# Substitutions in a minibinder against a LexA family regulator

The target is a LexA family transcriptional regulator from Chitinophagaceae, possibly just one domain of it. The site is built mostly from strands and their connecting loops, and offers exposed backbone, hydrophobic side chains and several arginines.

Target sequence: MDARDYFSPAGNEDRALPASLEAVDESTMGIDLNEQLIRNKAATFFMRVNSDAMSGAGIQEGDVVIVDRSLPPSSGKVVIASVNGELLIRRLEKQGTHGARLVPASKLAPIALDHFSEKMIWGVVTYVIHHV

Starting binder, 71 residues: QSIEEIKEELKKRLKEMKERNGDAGIFEIVASFGDLTVAIMPPNPDYWEESFEDLMEMLEELAEEARRERQ

Predicted starting complex, target first:
């Protein structure tokens, strides 16, 4: 195989080879995390995690979570909930029309919400940012 | 720091921002509630009023819940 076959600018070798890299400029390499991660800027908040309540789900103390208040809180989502004057990070598990549980990913016990109201859910967690 | 103190500091910072330049300056009020620490700062001048309203509503709900829990 000739080395020039690897560098053909119009060939499909660009998909495996460097010609498409030569065409890349800063405008095509620009990644804007606001555009990638934020669906609704007015409803999006960043919060730092203070506990290991969700550590089994990969959400560690010290992480930053992206919270979207415009998303409906559906079963299975990780949510920020207000309970007894505290903000908690938990997985929402809906149980029928009026029941729900806030489920940790840790040794903590689930919290039963016998009279669940969606207003208890402040927002839905969409991303975790972990600094290594 | 009580929720009421956090609300008053937030109102003060909002007033200061409006008086000094009207655009987002970088300020931060950091408050912890249970599992989370909230950094209260204006992310974008076009949206900061809406964000403050949401945060004030959150703080009021937390305060109301705390009052019910103590009674």
């Amino acid at each position: 195989m000739d080395a020039r076959d690897y560098f053909s600018p119009a060939g499909n070798e660009d998909r495996a080879l460097p010609a498409s890299l030569e065409a890349v400029d800063e405008s095509t390499m620009g990644i804007d995390l606001n555009e990638q991660l934020i669906r609704n800027k007015a409803a999006t908040f960043f919060m730092r995690v203070n506990s290991d309540a969700m550590s089994g789900a990969g959400i560690q103390e010290g992480d930053v979570v992206i919270v979207d208040r415009s998303l409906p809180p559906s079963s299975g989502k990780v949510v920020i909930a207000s309970v007894n004057g505290e903000l908690l990070i938990r997985r929402l598990e809906k149980q029928g029309t009026h029941g729900a549980r806030l489920v940790p990913a840790s040794k903590l016990a689930p919290i039963a919400l016998d009279h669940f109201s969606e207003k208890m859910i402040w927002g839905v967690v969409t991303y975790v940012i972990h600094h290594v | 720091q009580s929720i009421e103190e956090i609300k008053e500091e937030l109102k003060k910072r909002l007033k200061e921002m409006k008086e000094r330049n009207g655009d987002a300056g970088i300020f931060e009020i950091v408050a912890s509630f249970g599992d989370l620490t909230v950094a209260i700062m204006p992310p974008n001048p076009d949206y900061w009023e809406e964000s403050f309203e949401d945060l004030m509503e959150m703080l009021e709900e937390l305060a109301e819940e705390a009052r019910r829990e103590r009674q």

The binder lays a loop and its second strand along the target's R48, N50 and L87, while its second helix runs from the target's F45 across W122 to the turn at N84 and G85. All structures and binding outcomes here come from computational prediction, not measurement. Each mutant is built on and compared with the reference, the best design up to that point.

## A39→I

The binder's A39, in the second strand, only grazes the target's F46. Against the starting design, A39→I is predicted to bind more strongly, and it becomes the reference. Isoleucine just brushes the target's F46 and R48, too little to explain the gain; its preference for strand conformations may help.

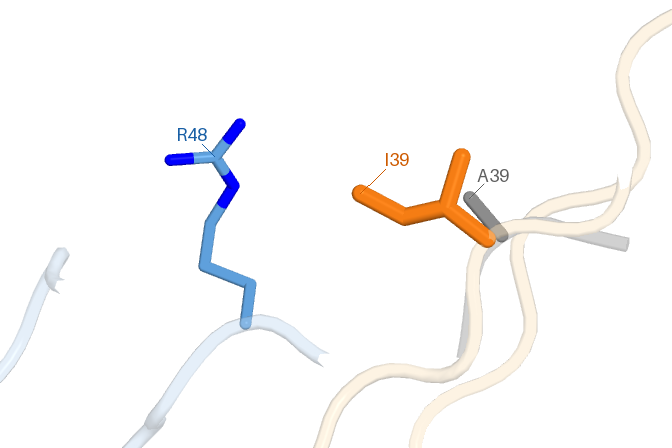
A39→I beside the target's R48, with the old side chain in gray, the new one in orange and target residues in blue. Only one of the repeated predictions is pictured each time, with dashes for its possible hydrogen bonds; the description keeps to bonds found in a majority of the models.

## Y47→Q, E50→R, E57→S and M58→Q

The binder's Y47 rests against the target's K41 and A42, and its E50 against A42. Its E57 forms a salt bridge with the target's R69, and its M58 lies on the target's L87 and W122. Predicted binding drops sharply, and the binder cannot be placed reliably. Removing an acid near arginine and putting an amide on a hydrophobic patch are both plausible costs.

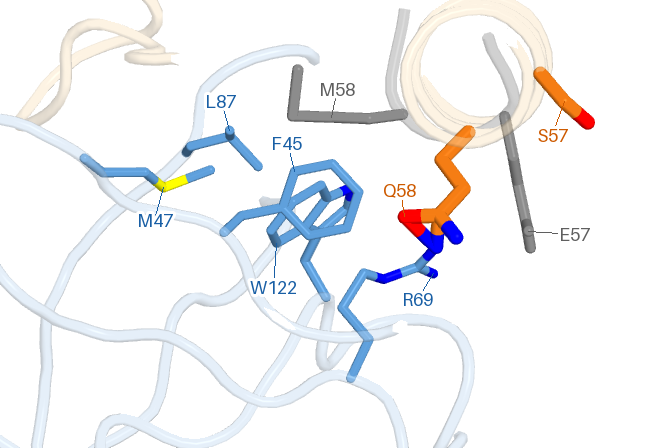
M58→Q and E57→S with the target's F45, M47, R69, L87 and W122.

## F33→L, T37→G, E61→K and A66→R

The binder's F33 leans on the target's L87 and pairs with its backbone, while T37 pairs with the target's R48 backbone and hydrogen-bonds to N50. The binder's E61 and A66 skim the target's S82 and G85, respectively. One would expect this mutant to bind more tightly, and all four substitutions are carried forward.

L33 and G37 keep the backbone pairing, though the bonds from binder positions 36 and 37 to the target's N50 go. K61 reaches the target's K119 backbone, and R66 hydrogen-bonds to the target's G85 backbone and forms a salt bridge with E86. The target's R48 also gains a salt bridge from the binder's E28 and backbone pairing with its V38. The new polar contacts probably outweigh the losses, but the credit belongs to the set.

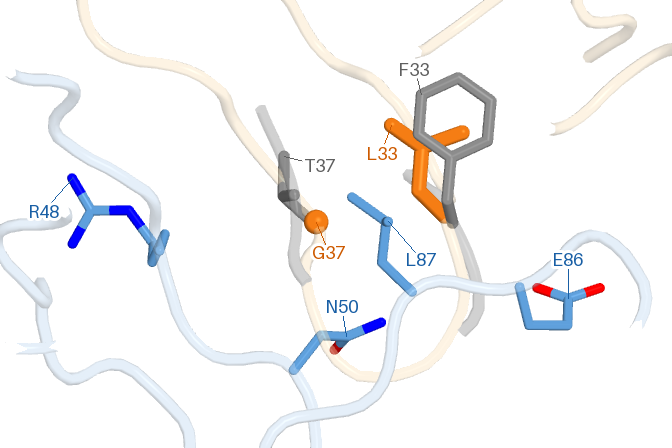
F33→L and T37→G with the target's R48, N50, E86 and L87.

## L33→R, I39→Q, L62→P and E69→G

The binder's L33 lies on the target's L87, and its I39 brushes F46 and M47. In the helix, L62 covers the target's S82 and G85 through L87, and E69 touches N84. Relative to the reference, the prediction is far weaker, with no dependable binding geometry. Proline probably disrupts the helix where it meets the target, and arginine seems a poor partner for the target's L87.

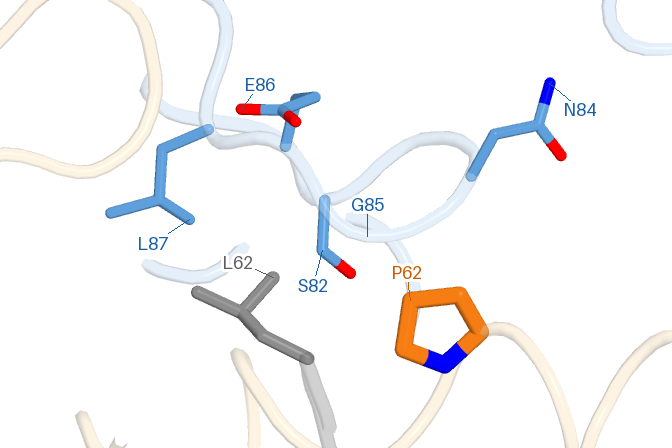
L62→P, overlaid on the earlier design's pose, with the target's S82, N84, G85, E86 and L87.

## G37→W, L55→V and E65→N

The binder's G37 pairs with the target's R48 backbone, and its L55 sits against F45 and W122. Its E65 hydrogen-bonds to the target's S82 and to the backbone of N84 and G85. Modelled binding is greatly reduced. W37 adds contacts with the target's R48 and N50, but V55 no longer reaches W122 and N65 loses the hydrogen bonds to the turn. The shorter helix side chains may simply lack the reach.

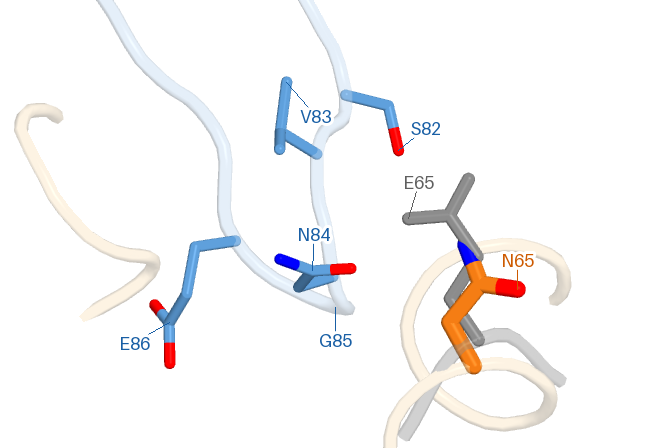
E65→N with the target's S82, V83, N84, G85 and E86.

## N44→S, Y47→F, L55→I and L62→V

The binder's N44 grazes the target's K41, and its Y47 touches K41 and A42. Its L55 bridges the target's F45 and W122, while L62 covers S82 and G85 through L87. This mutant is expected to bind far more weakly. The binder shifts: S44 has no lasting contact, F47 keeps only the target's A42, I55 only F45, and V62 only G85. Side chains that branch close to the backbone may suit both the helix and this surface less well than leucine.

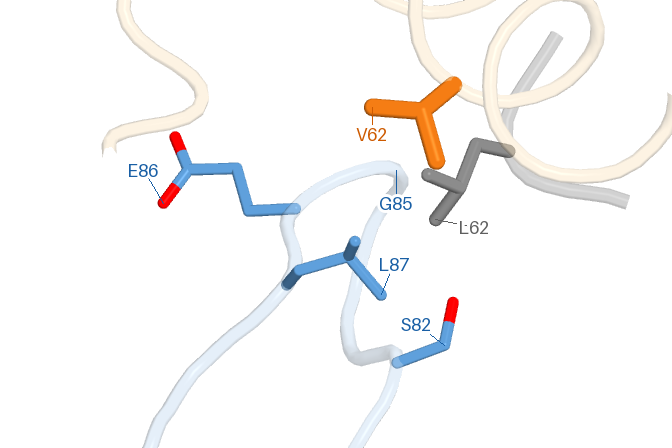
L62→V with the target's S82, G85, E86 and L87.

## G37→W

The binder's G37 meets the target's R48 through backbone alone. With tryptophan as the only substitution, the prediction is weaker than the reference. The pairing survives and the ring lies against the target's R48 and N50, so the contacts do not explain the loss. The decline is smaller than when L55→V and E65→N came too, suggesting that this pair carried its own cost.

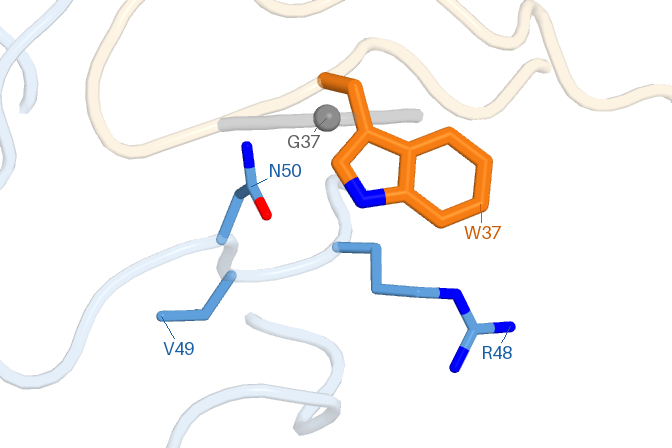
G37→W with the target's R48, V49 and N50.

## G37→N, L62→K and E69→Y

The binder's G37 pairs with the target's R48, its L62 covers S82 and G85 through L87, and its E69 touches N84. Computed binding falls steeply, and no trustworthy arrangement emerges. A charge in the leucine's snug position is a likely culprit, though the other substitutions may contribute.

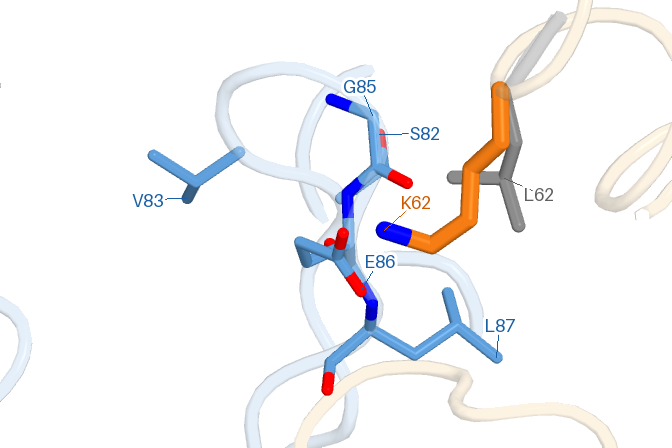
L62→K, overlaid on the earlier design's pose, with the target's S82, V83, G85, E86 and L87.

## L33→T, L36→I, S51→M and L55→P

The binder's L33 lies on the target's L87, and its L36 nestles among M47, V49, I80 and L87. The binder's S51 and L55 both meet the target's F45, with L55 also reaching W122. One would expect much looser binding from this mutant. Its position on the target is uncertain, plausibly because proline breaks the helix while the loop's hydrophobic contacts are also being reshaped.

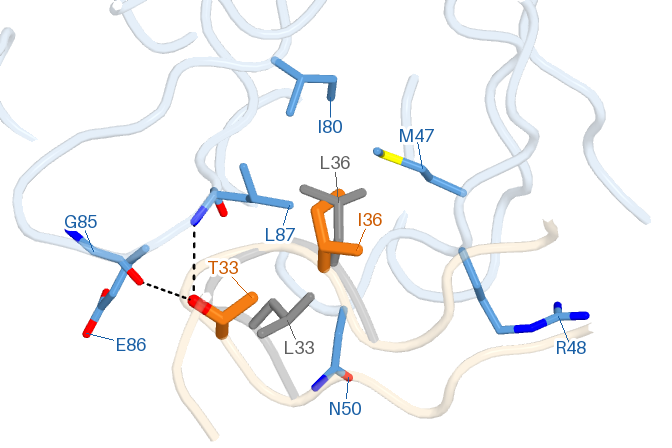
L36→I and L33→T with the target's M47, R48, N50, I80, G85, E86 and L87.

## D35→F

The binder's D35 pairs with the backbone of the target's N50 and L87. It also hydrogen-bonds to the target's S51 and I89 backbone and forms a salt bridge with R90. D35→F is predicted to be far weaker than the reference. Phenylalanine retains the backbone pairing and touches the target's S51 and L88, but the other polar bonds vanish. This pocket appears to need the carboxylate.

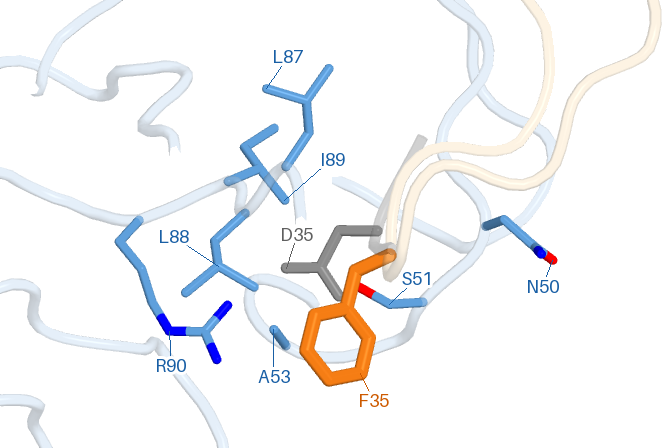
D35→F with the target's N50, S51, A53, L87, L88, I89 and R90.

## E69→M

The binder's E69, near the end of the helix, rests on the target's N84. Predicted binding is essentially unchanged, so the reference stays. Methionine makes the same contact, and the binder's S51 gains a hydrogen bond to the target's A42 backbone. The charge at binder position 69 seems dispensable.

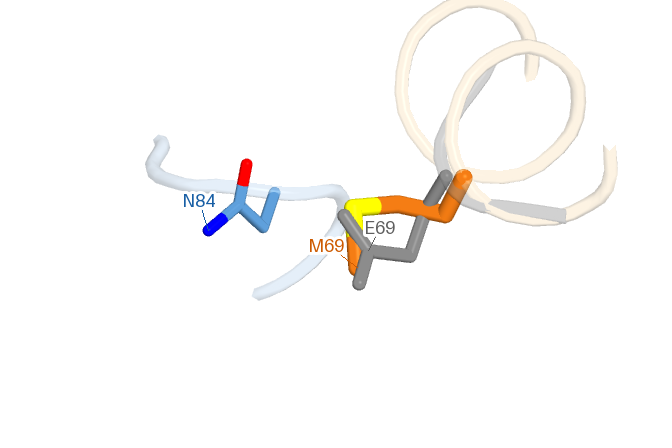
E69→M with the target's N84.

## L33→G, D35→N, N44→Q and E69→D

The binder's L33 pairs with the target's L87, and its D35 engages S51, I89 and R90. Its N44 brushes the target's K41, and its E69 touches N84. This mutant is expected to bind far less tightly. G33 loses the target's L87, N35 keeps only a contact with L88, and Q44 and D69 hardly engage. The binder's I40 also leaves the target's V64. Losing the charge at position 35 fits the phenylalanine result, although a flexible glycine could also loosen the loop.

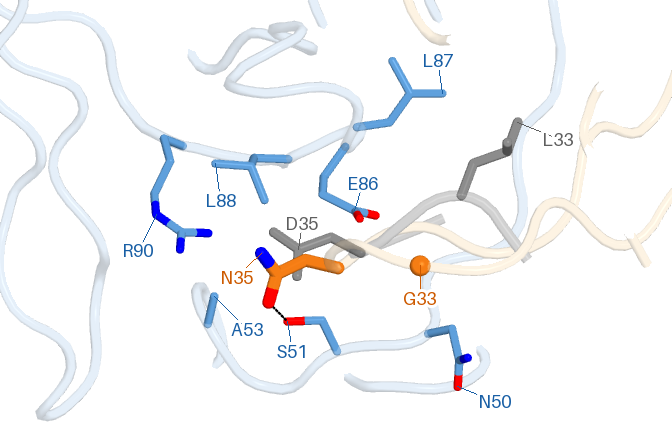
D35→N and L33→G with the target's N50, S51, A53, E86, L87, L88 and R90.

## L33→I, G34→I and E65→D

The binder's L33 and G34 make backbone hydrogen bonds to the target's L87 and E86, respectively, and its E65 binds the S82–G85 turn. The modelled interaction is much weaker. Both isoleucines lose those bonds, and backbone pairing also fails at the binder's D35 and V38, suggesting a distorted loop. D65 keeps the charge but only skims the turn, so length probably matters there.

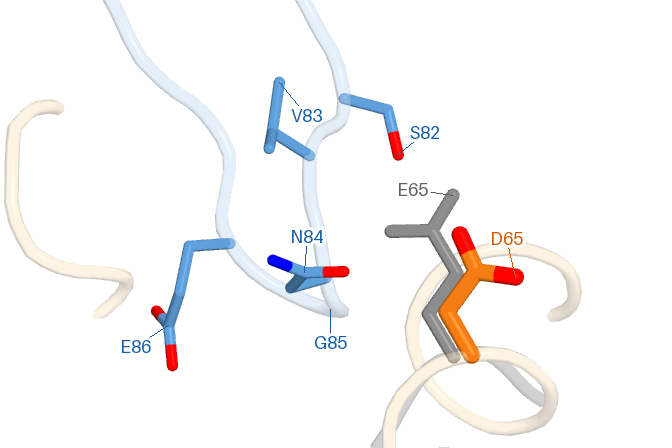
E65→D with the target's S82, V83, N84, G85 and E86.

## L33→I, I40→V and L55→A

The binder's L33 pairs with the target's L87, its I40 pairs with F46 and touches V64, and its L55 meets F45 and W122. Predicted binding is reduced. I33 touches the target's E86 and L87 without backbone pairing, and V40 and A55 make only glancing contacts. The binder's V38 loses the target's R48, though its L36 and I39 gain contacts. Since even alanine at position 55 comes without a steep fall, the earlier valine and isoleucine there may not be solely to blame.

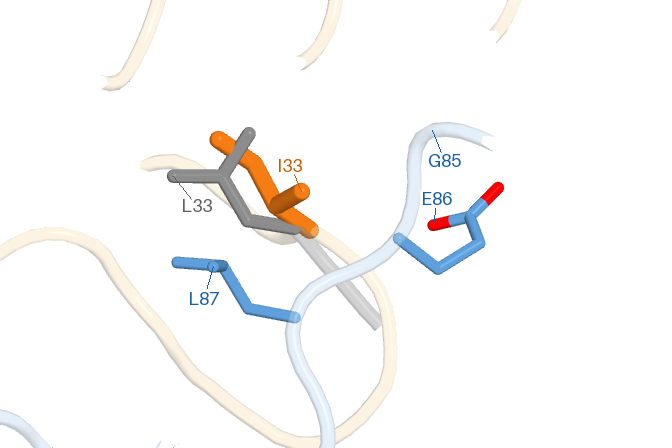
L33→I with the target's G85, E86 and L87.

## E50→M, E65→D and R66→D

The binder's E50 grazes the target's A42, its E65 binds the S82–G85 turn, and its R66 engages G85 and E86. One would expect far weaker binding from this mutant, and the model cannot settle on a placement. D65 is probably too short again, while D66 may repel the target's E86.

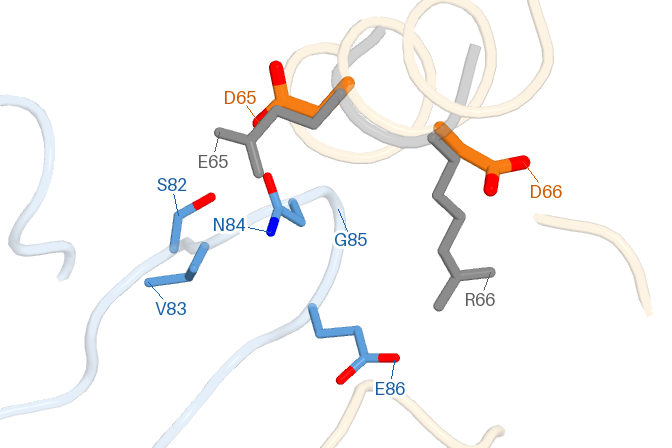
E65→D and R66→D with the target's S82, V83, N84, G85 and E86.

## R66→H

The binder's R66 hydrogen-bonds to the target's G85 backbone and forms a salt bridge with E86. R66→H is computed to be weaker than the reference. Histidine preserves the contacts with the target's G85 but loses the salt bridge, which points to the positive charge as a real contributor.

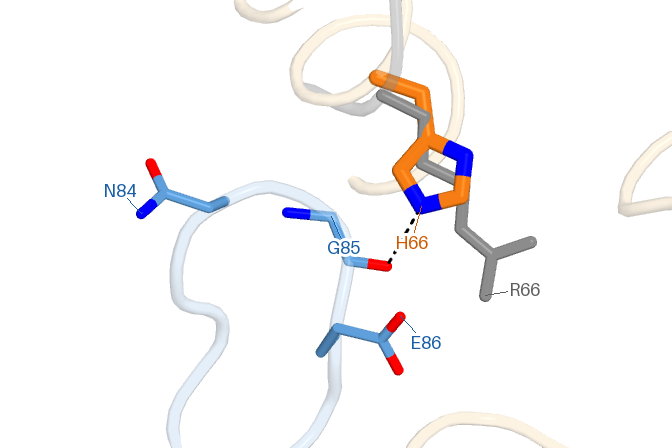
R66→H with the target's N84, G85 and E86.

## V38→D, Y47→T and E69→L

The binder's V38 lies against the target's R48 and pairs with its backbone. Its Y47 touches the target's K41 and A42, and its E69 touches N84. Predicted binding improves, and this mutant becomes the reference. D38 keeps the pairing and adds a salt bridge to the target's R48, while T47 and L69 keep their predecessors' partners. The binder's S51 bonds to the target's A42 backbone, as it did without benefit in E69→M. The salt bridge is the likeliest explanation, though V38→D is not tested alone.

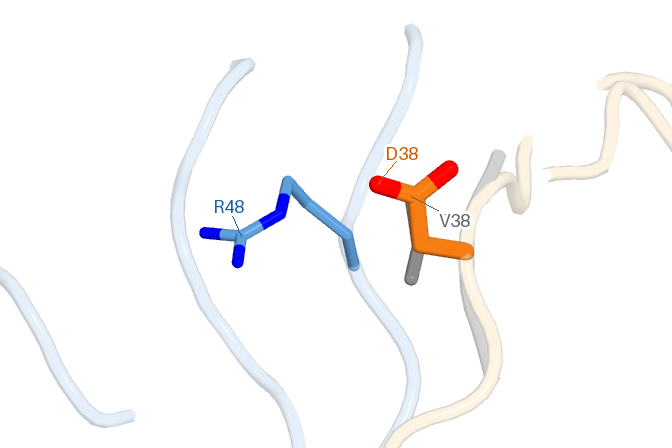
V38→D with the target's R48.

## The resulting design

The best design carries F33→L, T37→G, V38→D, A39→I, Y47→T, E61→K, A66→R and E69→L. It is predicted to bind far better than the start, with a confidently modelled interface.

Final sequence: QSIEEIKEELKKRLKEMKERNGDAGIFEIVASLGDLGDIIMPPNPDTWEESFEDLMEMLEKLAEERRRLRQ

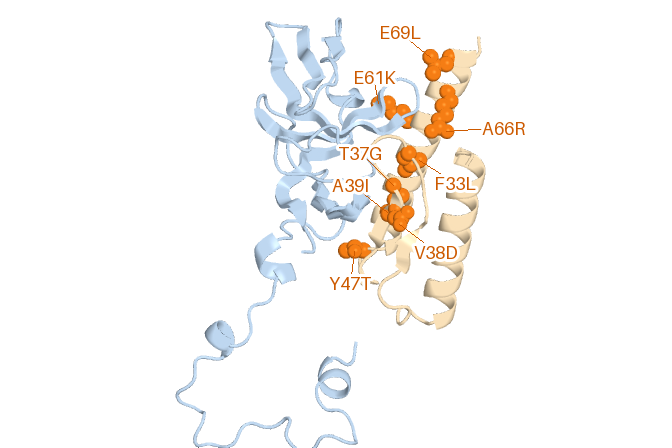
The final complex, with the target in pale blue, the binder in pale orange and side chains that differ from the start as orange spheres.

## What this target wants

The predictions favor a binder loop and strand, from position 33 to 40, that pair with the target's backbone at F46, R48, N50 and L87. Single substitutions support aspartate at binder position 35, facing the target's S51 and R90, arginine at 66, facing E86, and isoleucine over alanine at 39.

Evidence from combined substitutions and modelled contacts is less direct. It favors acids at binder positions 28 and 38 around the target's R48, and a full-length glutamate at 65 for the S82–G85 turn. The binder's L33, L36, I40, L55, M58 and L62 supply hydrophobic cover for the target's F45, F46, M47, L87 and W122. Binder position 69 accepts glutamate, methionine or leucine.

The predictions argue against tryptophan at binder position 37 and against removing the charge at 35 or 66. More tentatively, they disfavor proline in the helix, polar or shortened replacements for the hydrophobic residues, and loop substitutions that break the backbone pairing.